Researcher: The target is a NIPSNAP domain-containing protein from Gammaproteobacteria, possibly a single domain of it, and the binder is a nanobody.

Target: MKIVELREYRIKPGKTAEWLSWMREELLPYQRSKGMIIIDTYVRQNEDGSDSFIWLREFASESVRQQVYANTYDQWWVTNIRPRVFTLIEEDSISVKLLQPVEL

Starting nanobody: ELQLVESGGGLVQAGGSLTVSCAASGSGFSNYIVGWSRQAPGKERELVAEIKPNGGTHYADTVKGRFTISRDNAKNTLYLQMNSLKPEDTAMYYCAAKRFENDFTRPKEYWGQGTQVTVSG

Predicted complex (target, then binder):
């Protein structure tokens, strides 16, 4: 059964351009190379003036999702990528919701 | 959840070869990063090798060219072929399975109890 992840992160003040550039140039190409299907990416300007990054990722099944995660995230990611994410993204703001696509 | 049991450790002379194995029970072995770590007395545990579901491998610099990791998903088994063994390879060898459930959280990890490899001479 196909799964869609709805992901939302609040971006730290003044970091939106840096986050988007890094996502475009390095993170998304890496994730795609490991089999991740990215449906769409968005920025929402919040009422308090902050920005949130919102994006959707797709997987053909839970088993495929587990395999893509295992192919994508490893010690290199933990050591070299994750720390920089938290210089740009508010860690406590991270939201992930699993959705089932429906045909209407 | 996985349970992991290592086997195949033993005493071997320097320059020799040994294969250690890890049998997994439970579900979803094929969806994990699986690998070997080792710990010598008085030292911290270190990653030796790991293999991803897609077959991608990583080796510690100290074992590159001498050790080969492989997996058999049909048998739920992980292998480490160790060649050209050195006394410095003496350690308890642990099998591990890891799965990240989120980009930013610690992985779920399952560990075996270890198998001793001792290289003499």

What is the site like?

Modeller: A largely helical stretch of the target supplies polar Q66, Q67 and N71 alongside Y69, A70, Y73 and F86, while strands add R7, Y9 and R57. Every structure and binding outcome here is a computational prediction, not an experimental measurement. Numbering is sequential along each chain. Swapped residues are the nanobody's, and their contact partners are the target's.

Researcher: What do I33->W, N102->I and D103->F do?

Modeller: I33 rests on A70, N102 hydrogen-bonds to R7, and D103 forms salt bridges with R7 and R57. The mutant is strongly disfavored by the calculation. No reliable pose emerges, but hydrophobic side chains probably suit those arginines poorly.

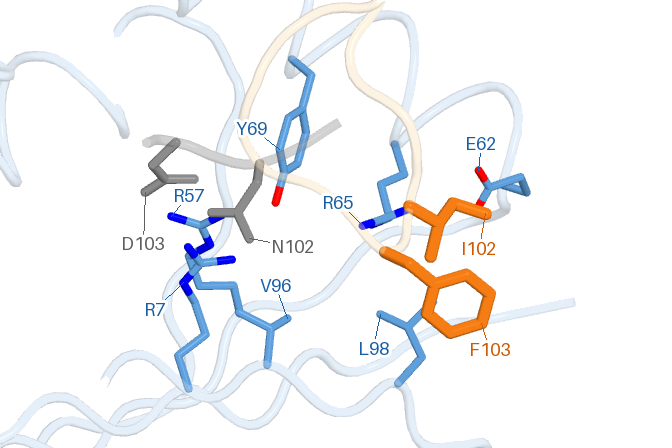
D103->F and N102->I overlaid on the earlier pose near target R7 and R57, with old side chains gray, new ones orange and target residues blue. Dashes in these pictures mark polar contacts in a single prediction; the text follows the consensus of the predictions, so the two can differ.

Researcher: And N31->T, I33->P and N102->S?

Modeller: N31 hydrogen-bonds to S63, Q66 and Q67, while the others touch A70 and R7. This mutant is less likely to bind, by the model. Its placement is uncertain, so lost hydrogen bonds are only a possible cause.

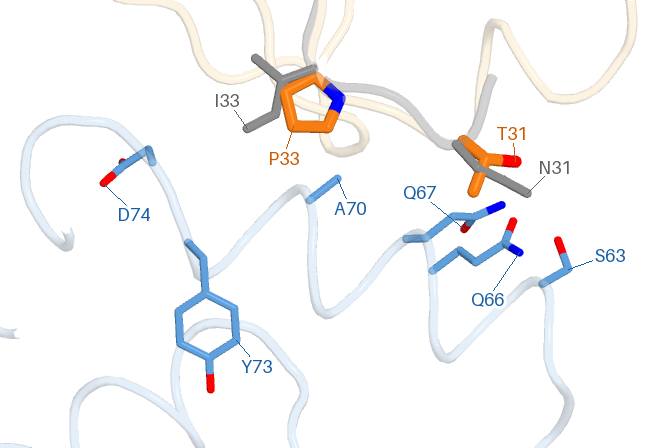
N31->T and I33->P overlaid on the earlier pose near target S63, Q67 and A70.

Researcher: What about N31->D, I33->P and F104->Y?

Modeller: N31 and I33 meet the helix bearing Q67 and A70, and F104 nestles among Y9, V85, F86 and I94. The combination is computed to be unfavorable. D31 and P33 still touch the helix, but in the shifted pose Y104 only grazes Y69. Its hydroxyl may suit the hydrophobic patch poorly.

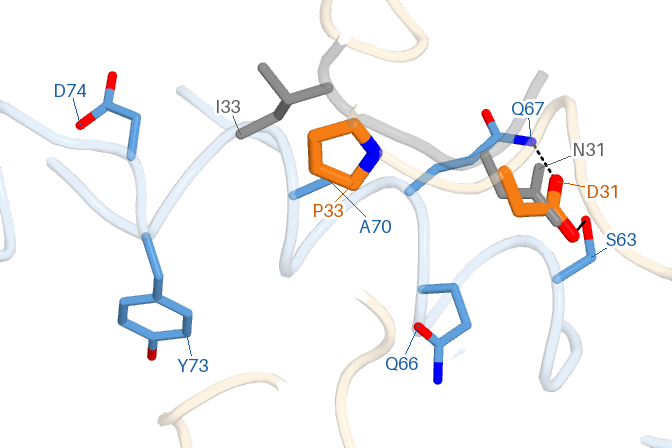
N31->D and I33->P beside target S63, Q67 and A70.

Researcher: And N31->D with I33->A and T105->F?

Modeller: The first two positions contact that same helix, and T105's backbone bonds to R82. These swaps are expected to enhance affinity, making this the current lead. The pose shifts, D31 keeps bonds to S63 and Q67, and A33 skims A70. F105 lies against W77, R82, F86 and I94, plausibly burying more surface, though no swap is isolated.

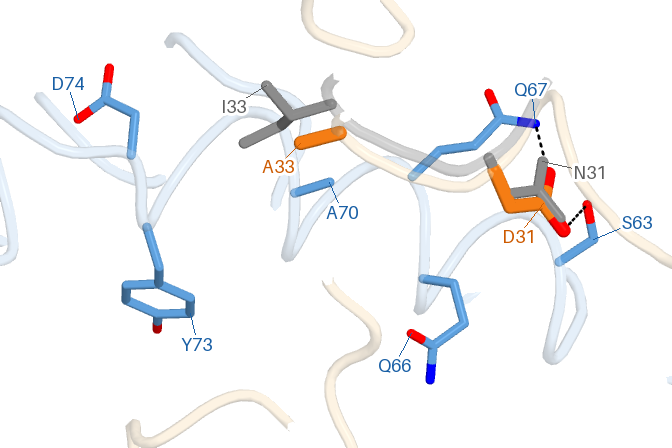
N31->D and I33->A near target S63, Q67 and A70.

Researcher: From there, what of R99->V, F105->T and R106->K?

Modeller: R99 pairs with E62 and touches Q66, F105 has the packing just described, and R106 lacks a stable partner. The calculation favors this mutant, which becomes the current lead. V99 brushes Q66, while T105 and K106 make no lasting contact. The gain may be indirect, since a shifted pose gives nanobody D103 the R7 and R57 salt bridges that the previous lead lacks.

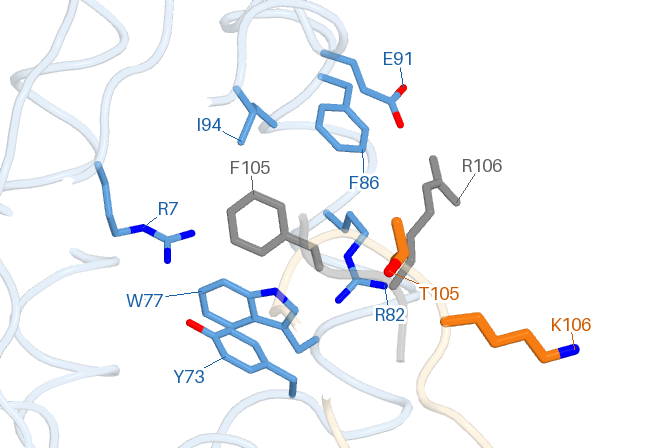
F105->T and R106->K with target W77, R82 and F86.

Researcher: How do D31->T, N102->S and T105->F fare?

Modeller: D31 bonds to S63 and Q67, N102 grazes Y69, and T105 has no steady partner. Affinity is expected to fall. T31 and S102 make backbone bonds to Q66 and R65, and F105 meets F86 and I94. However, the pose moves and nanobody D103 loses its salt bridges, which may outweigh that packing.

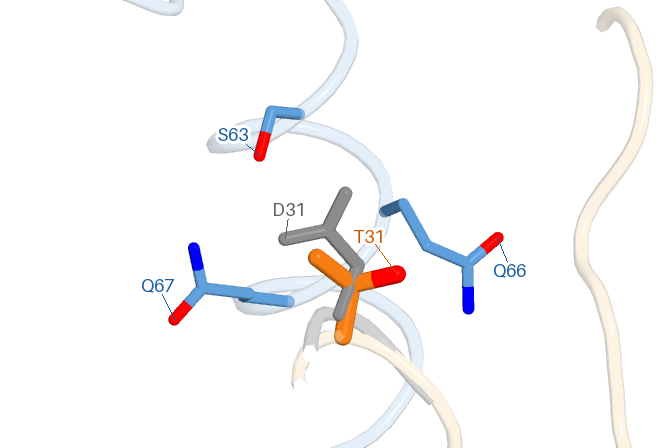
D31->T beside target S63, Q66 and Q67.

Researcher: What about D31->N, Y32->E and P53->N?

Modeller: D31 bonds to S63 and Q67, Y32 leans on Q66, and P53 fits against Q67, A70 and N71. By the model, binding is far less likely. No dependable pose explains why, though polar replacements for the two rings may weaken helix packing.

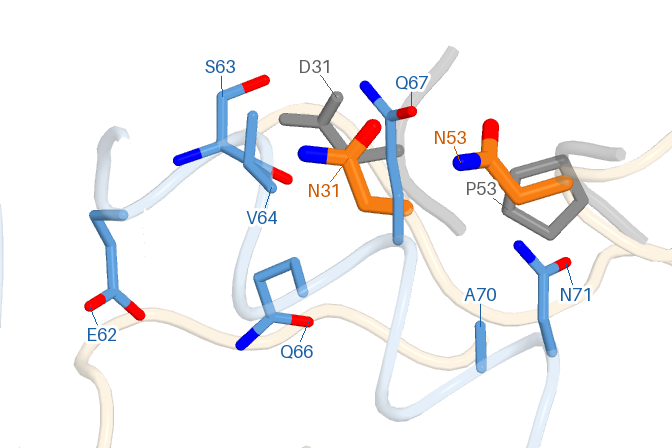
D31->N and P53->N overlaid on the earlier pose near target S63, Q67 and N71.

Researcher: And F100->R, N102->D and F104->A?

Modeller: F100 covers Y69, A70 and Y73, N102 grazes Y69, and F104 contacts Y9, F86 and I94. This set is computed to be highly unfavorable. The pose is unresolved, but removing both rings presumably sacrifices hydrophobic burial.

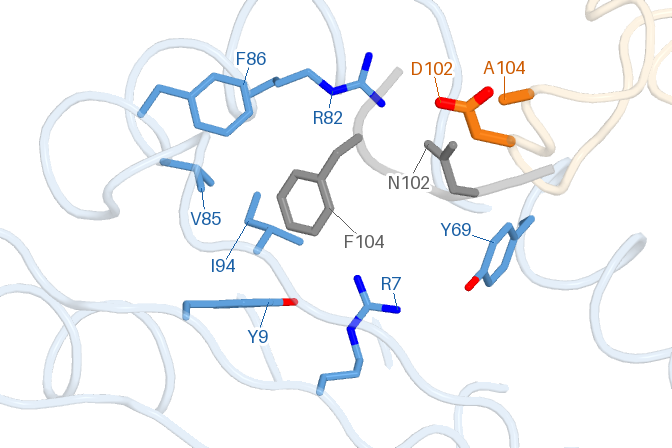
F104->A and N102->D overlaid on the earlier pose near target Y9, Y69 and F86.

Researcher: What happens with P53->I, V99->I and D103->I?

Modeller: P53 sits against Q67, A70 and N71, V99 brushes Q66, and D103 pairs with R7 and R57. The swaps are expected to reduce affinity sharply. There is no trustworthy pose, though leaving the arginines without an acid is a plausible cost.

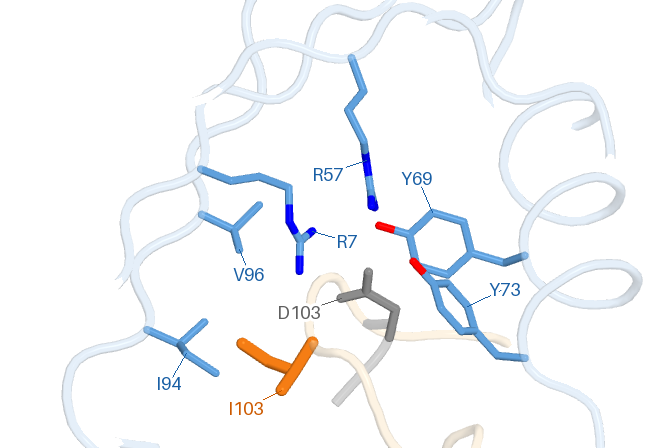
D103->I near target R7, R57 and Y73.

Researcher: And N54->M, F100->Q and D103->Y?

Modeller: N54's backbone bonds to N71, F100 covers Y69, A70 and Y73, and D103 holds the arginines. The calculation heavily disfavors this mutant and cannot place it confidently. Losing both the ring at 100 and the charge at 103 may be responsible.

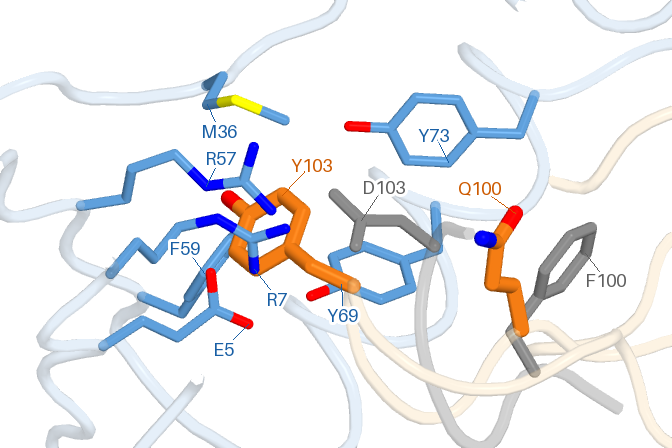
D103->Y and F100->Q overlaid on the earlier pose near target R7, R57 and Y69.

Researcher: What of D31->T, A33->P and K98->F?

Modeller: D31 bonds to S63 and Q67, A33 skims A70, and K98 has no regular partner. The mutant is much less likely to bind, by the model. T31 only grazes A70, P33 meets A70 and D74, and F98 reaches Q75 and V78. The nanobody shifts and its Y32 and P53 lose Q66 and Q67, suggesting a disrupted grip on the helix.

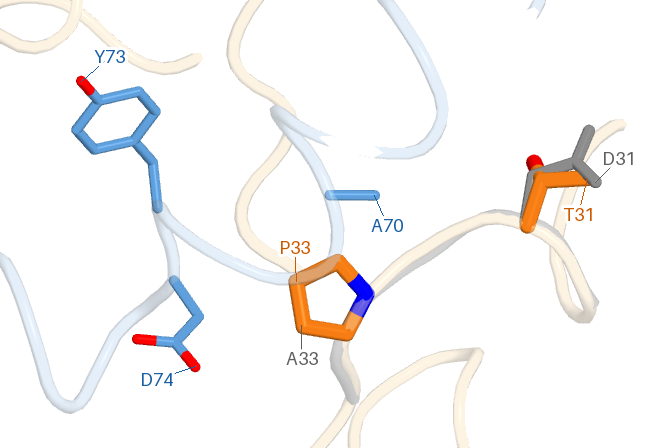
D31->T and A33->P near target A70, Y73 and D74, with the old binder overlaid on the new pose.

Researcher: How about D31->N, K52->T and D103->E?

Modeller: D31 bonds to S63 and Q67, K52 pairs with D74 but lies near target K34, and D103 bridges R7 and R57. The set is computed to be favorable and becomes the current lead. N31 makes a backbone bond with Q67, T52 touches A70 and bonds to N71, and E103 keeps both bridges while reaching W77. Less lysine repulsion or the longer acid could help, but their effects cannot be separated.

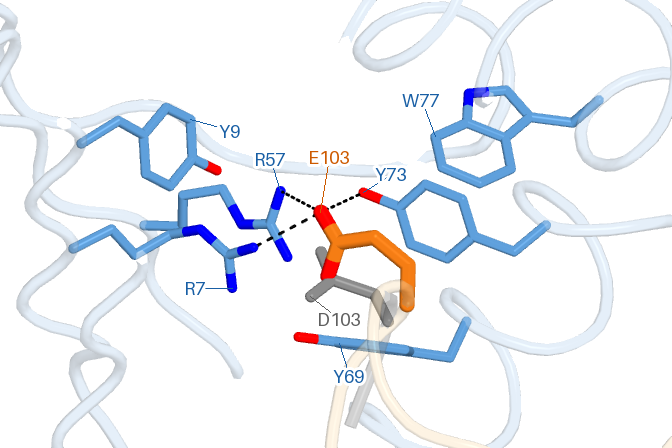
D103->E among target R7, R57, Y73 and W77.

Researcher: And E50->H, F100->S and N102->D?

Modeller: E50 hydrogen-bonds to Q75, F100 lies on Y69 and A70, and N102 now touches V96. A large drop in affinity is expected. Without a credible pose the cause is unclear, though the ring at 100 is again missing.

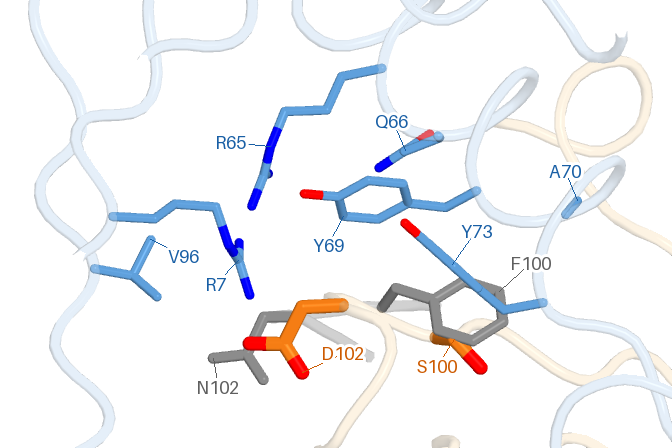
F100->S and N102->D near target Y69, A70 and V96.

Researcher: What do N54->Q, N102->S and F104->H do?

Modeller: N54 contacts N71, N102 touches V96, and F104 sits among Y9, R82, V85, F86 and I94. The calculation strongly disfavors the change. Q54 retains N71 and S102 meets L98, but H104 finds no stable contact and nanobody E103 loses its R7 bridge. Histidine is probably too polar for the patch.

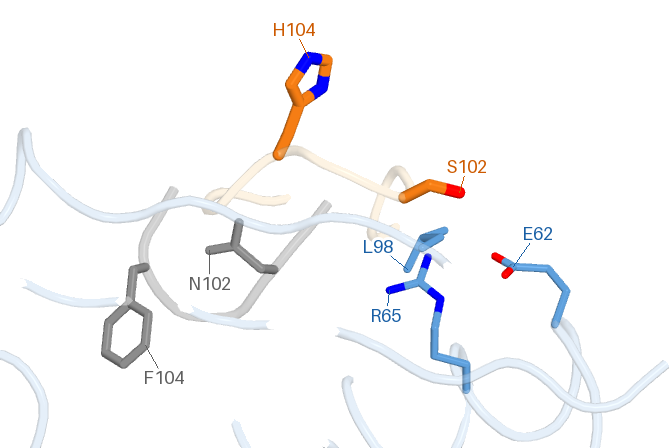
F104->H and N102->S with target E62, R65 and L98, the old binder overlaid on the new pose.

Researcher: What about A33->K, V99->L and F100->G?

Modeller: A33 and V99 lightly touch A70 and Q66, while F100 covers Y69 and A70. Binding becomes far less likely, by the model. K33 bonds to Y73's backbone and L99 rests on Q66, but G100 merely brushes Q66. The new contacts apparently cannot replace the ring, and glycine may loosen the loop.

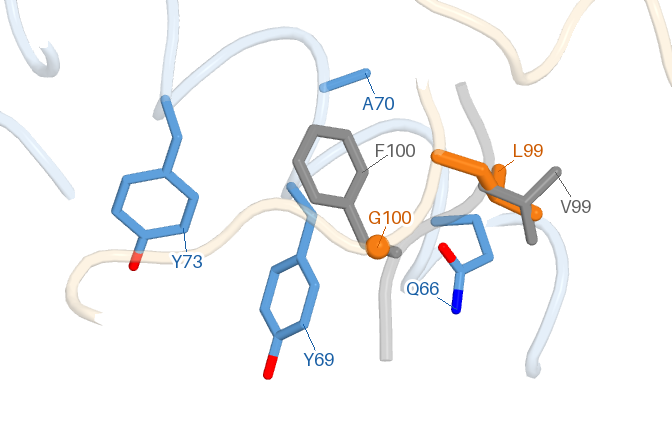
F100->G and V99->L beside target Q66, Y69 and A70.

Researcher: And E50->Q, P53->Y and F104->I?

Modeller: E50 bonds to Q75, P53 fits against Q67, A70 and N71, and F104 fills the patch around F86. The result is computed to be very unfavorable, with no convincing pose. Tyrosine might crowd the helix, and isoleucine might fill the patch poorly.

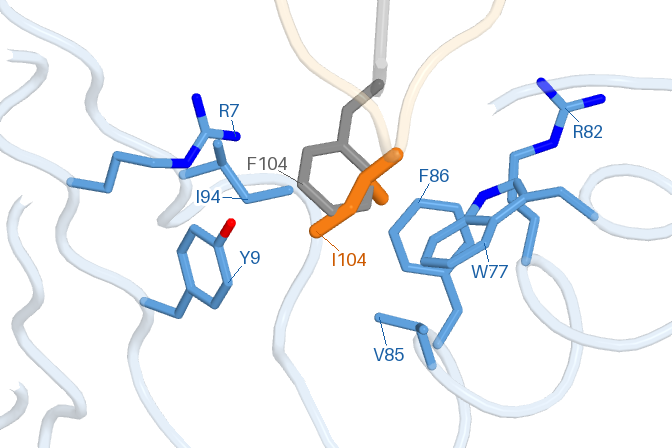
F104->I among target Y9, V85, F86 and I94.

Researcher: Which design ranks highest overall?

Modeller: The one carrying I33->A, K52->T, R99->V, D103->E and R106->K, with positions 31 and 105 back at their starting residues. By the model, it is far more likely to bind than the start.

Its sequence: ELQLVESGGGLVQAGGSLTVSCAASGSGFSNYAVGWSRQAPGKERELVAEITPNGGTHYADTVKGRFTISRDNAKNTLYLQMNSLKPEDTAMYYCAAKVFENEFTKPKEYWGQGTQVTVSG

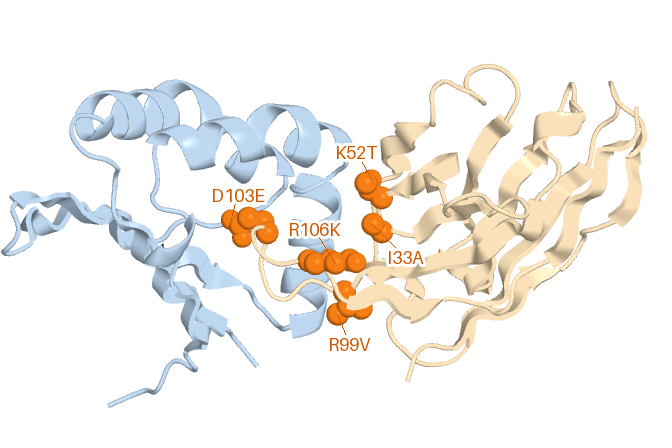
The final complex, with the target pale blue, the nanobody pale orange and side chains that differ from the start as orange spheres.

Researcher: What does this target want from a binder?

Modeller: The swaps come in groups, so individual roles are inferred. In CDR3, the predictions favor an acid at 103 facing target R7 and R57, phenylalanine at 100 over Y69 and A70, and phenylalanine at 104 in the Y9, V85, F86 and I94 patch. Along the target helix from S63 to N71, they favor a nanobody with asparagine or aspartate at 31, Y32, small A33, neutral T52 and compact P53.

They disfavor mutants that remove the charge at 103 or replace F100, F104 or P53. Added bulk, as at 98 or 105, appears not to pay when the accompanying pose gives up the helix contacts or salt bridges, although F105 does feature in one favored mutant.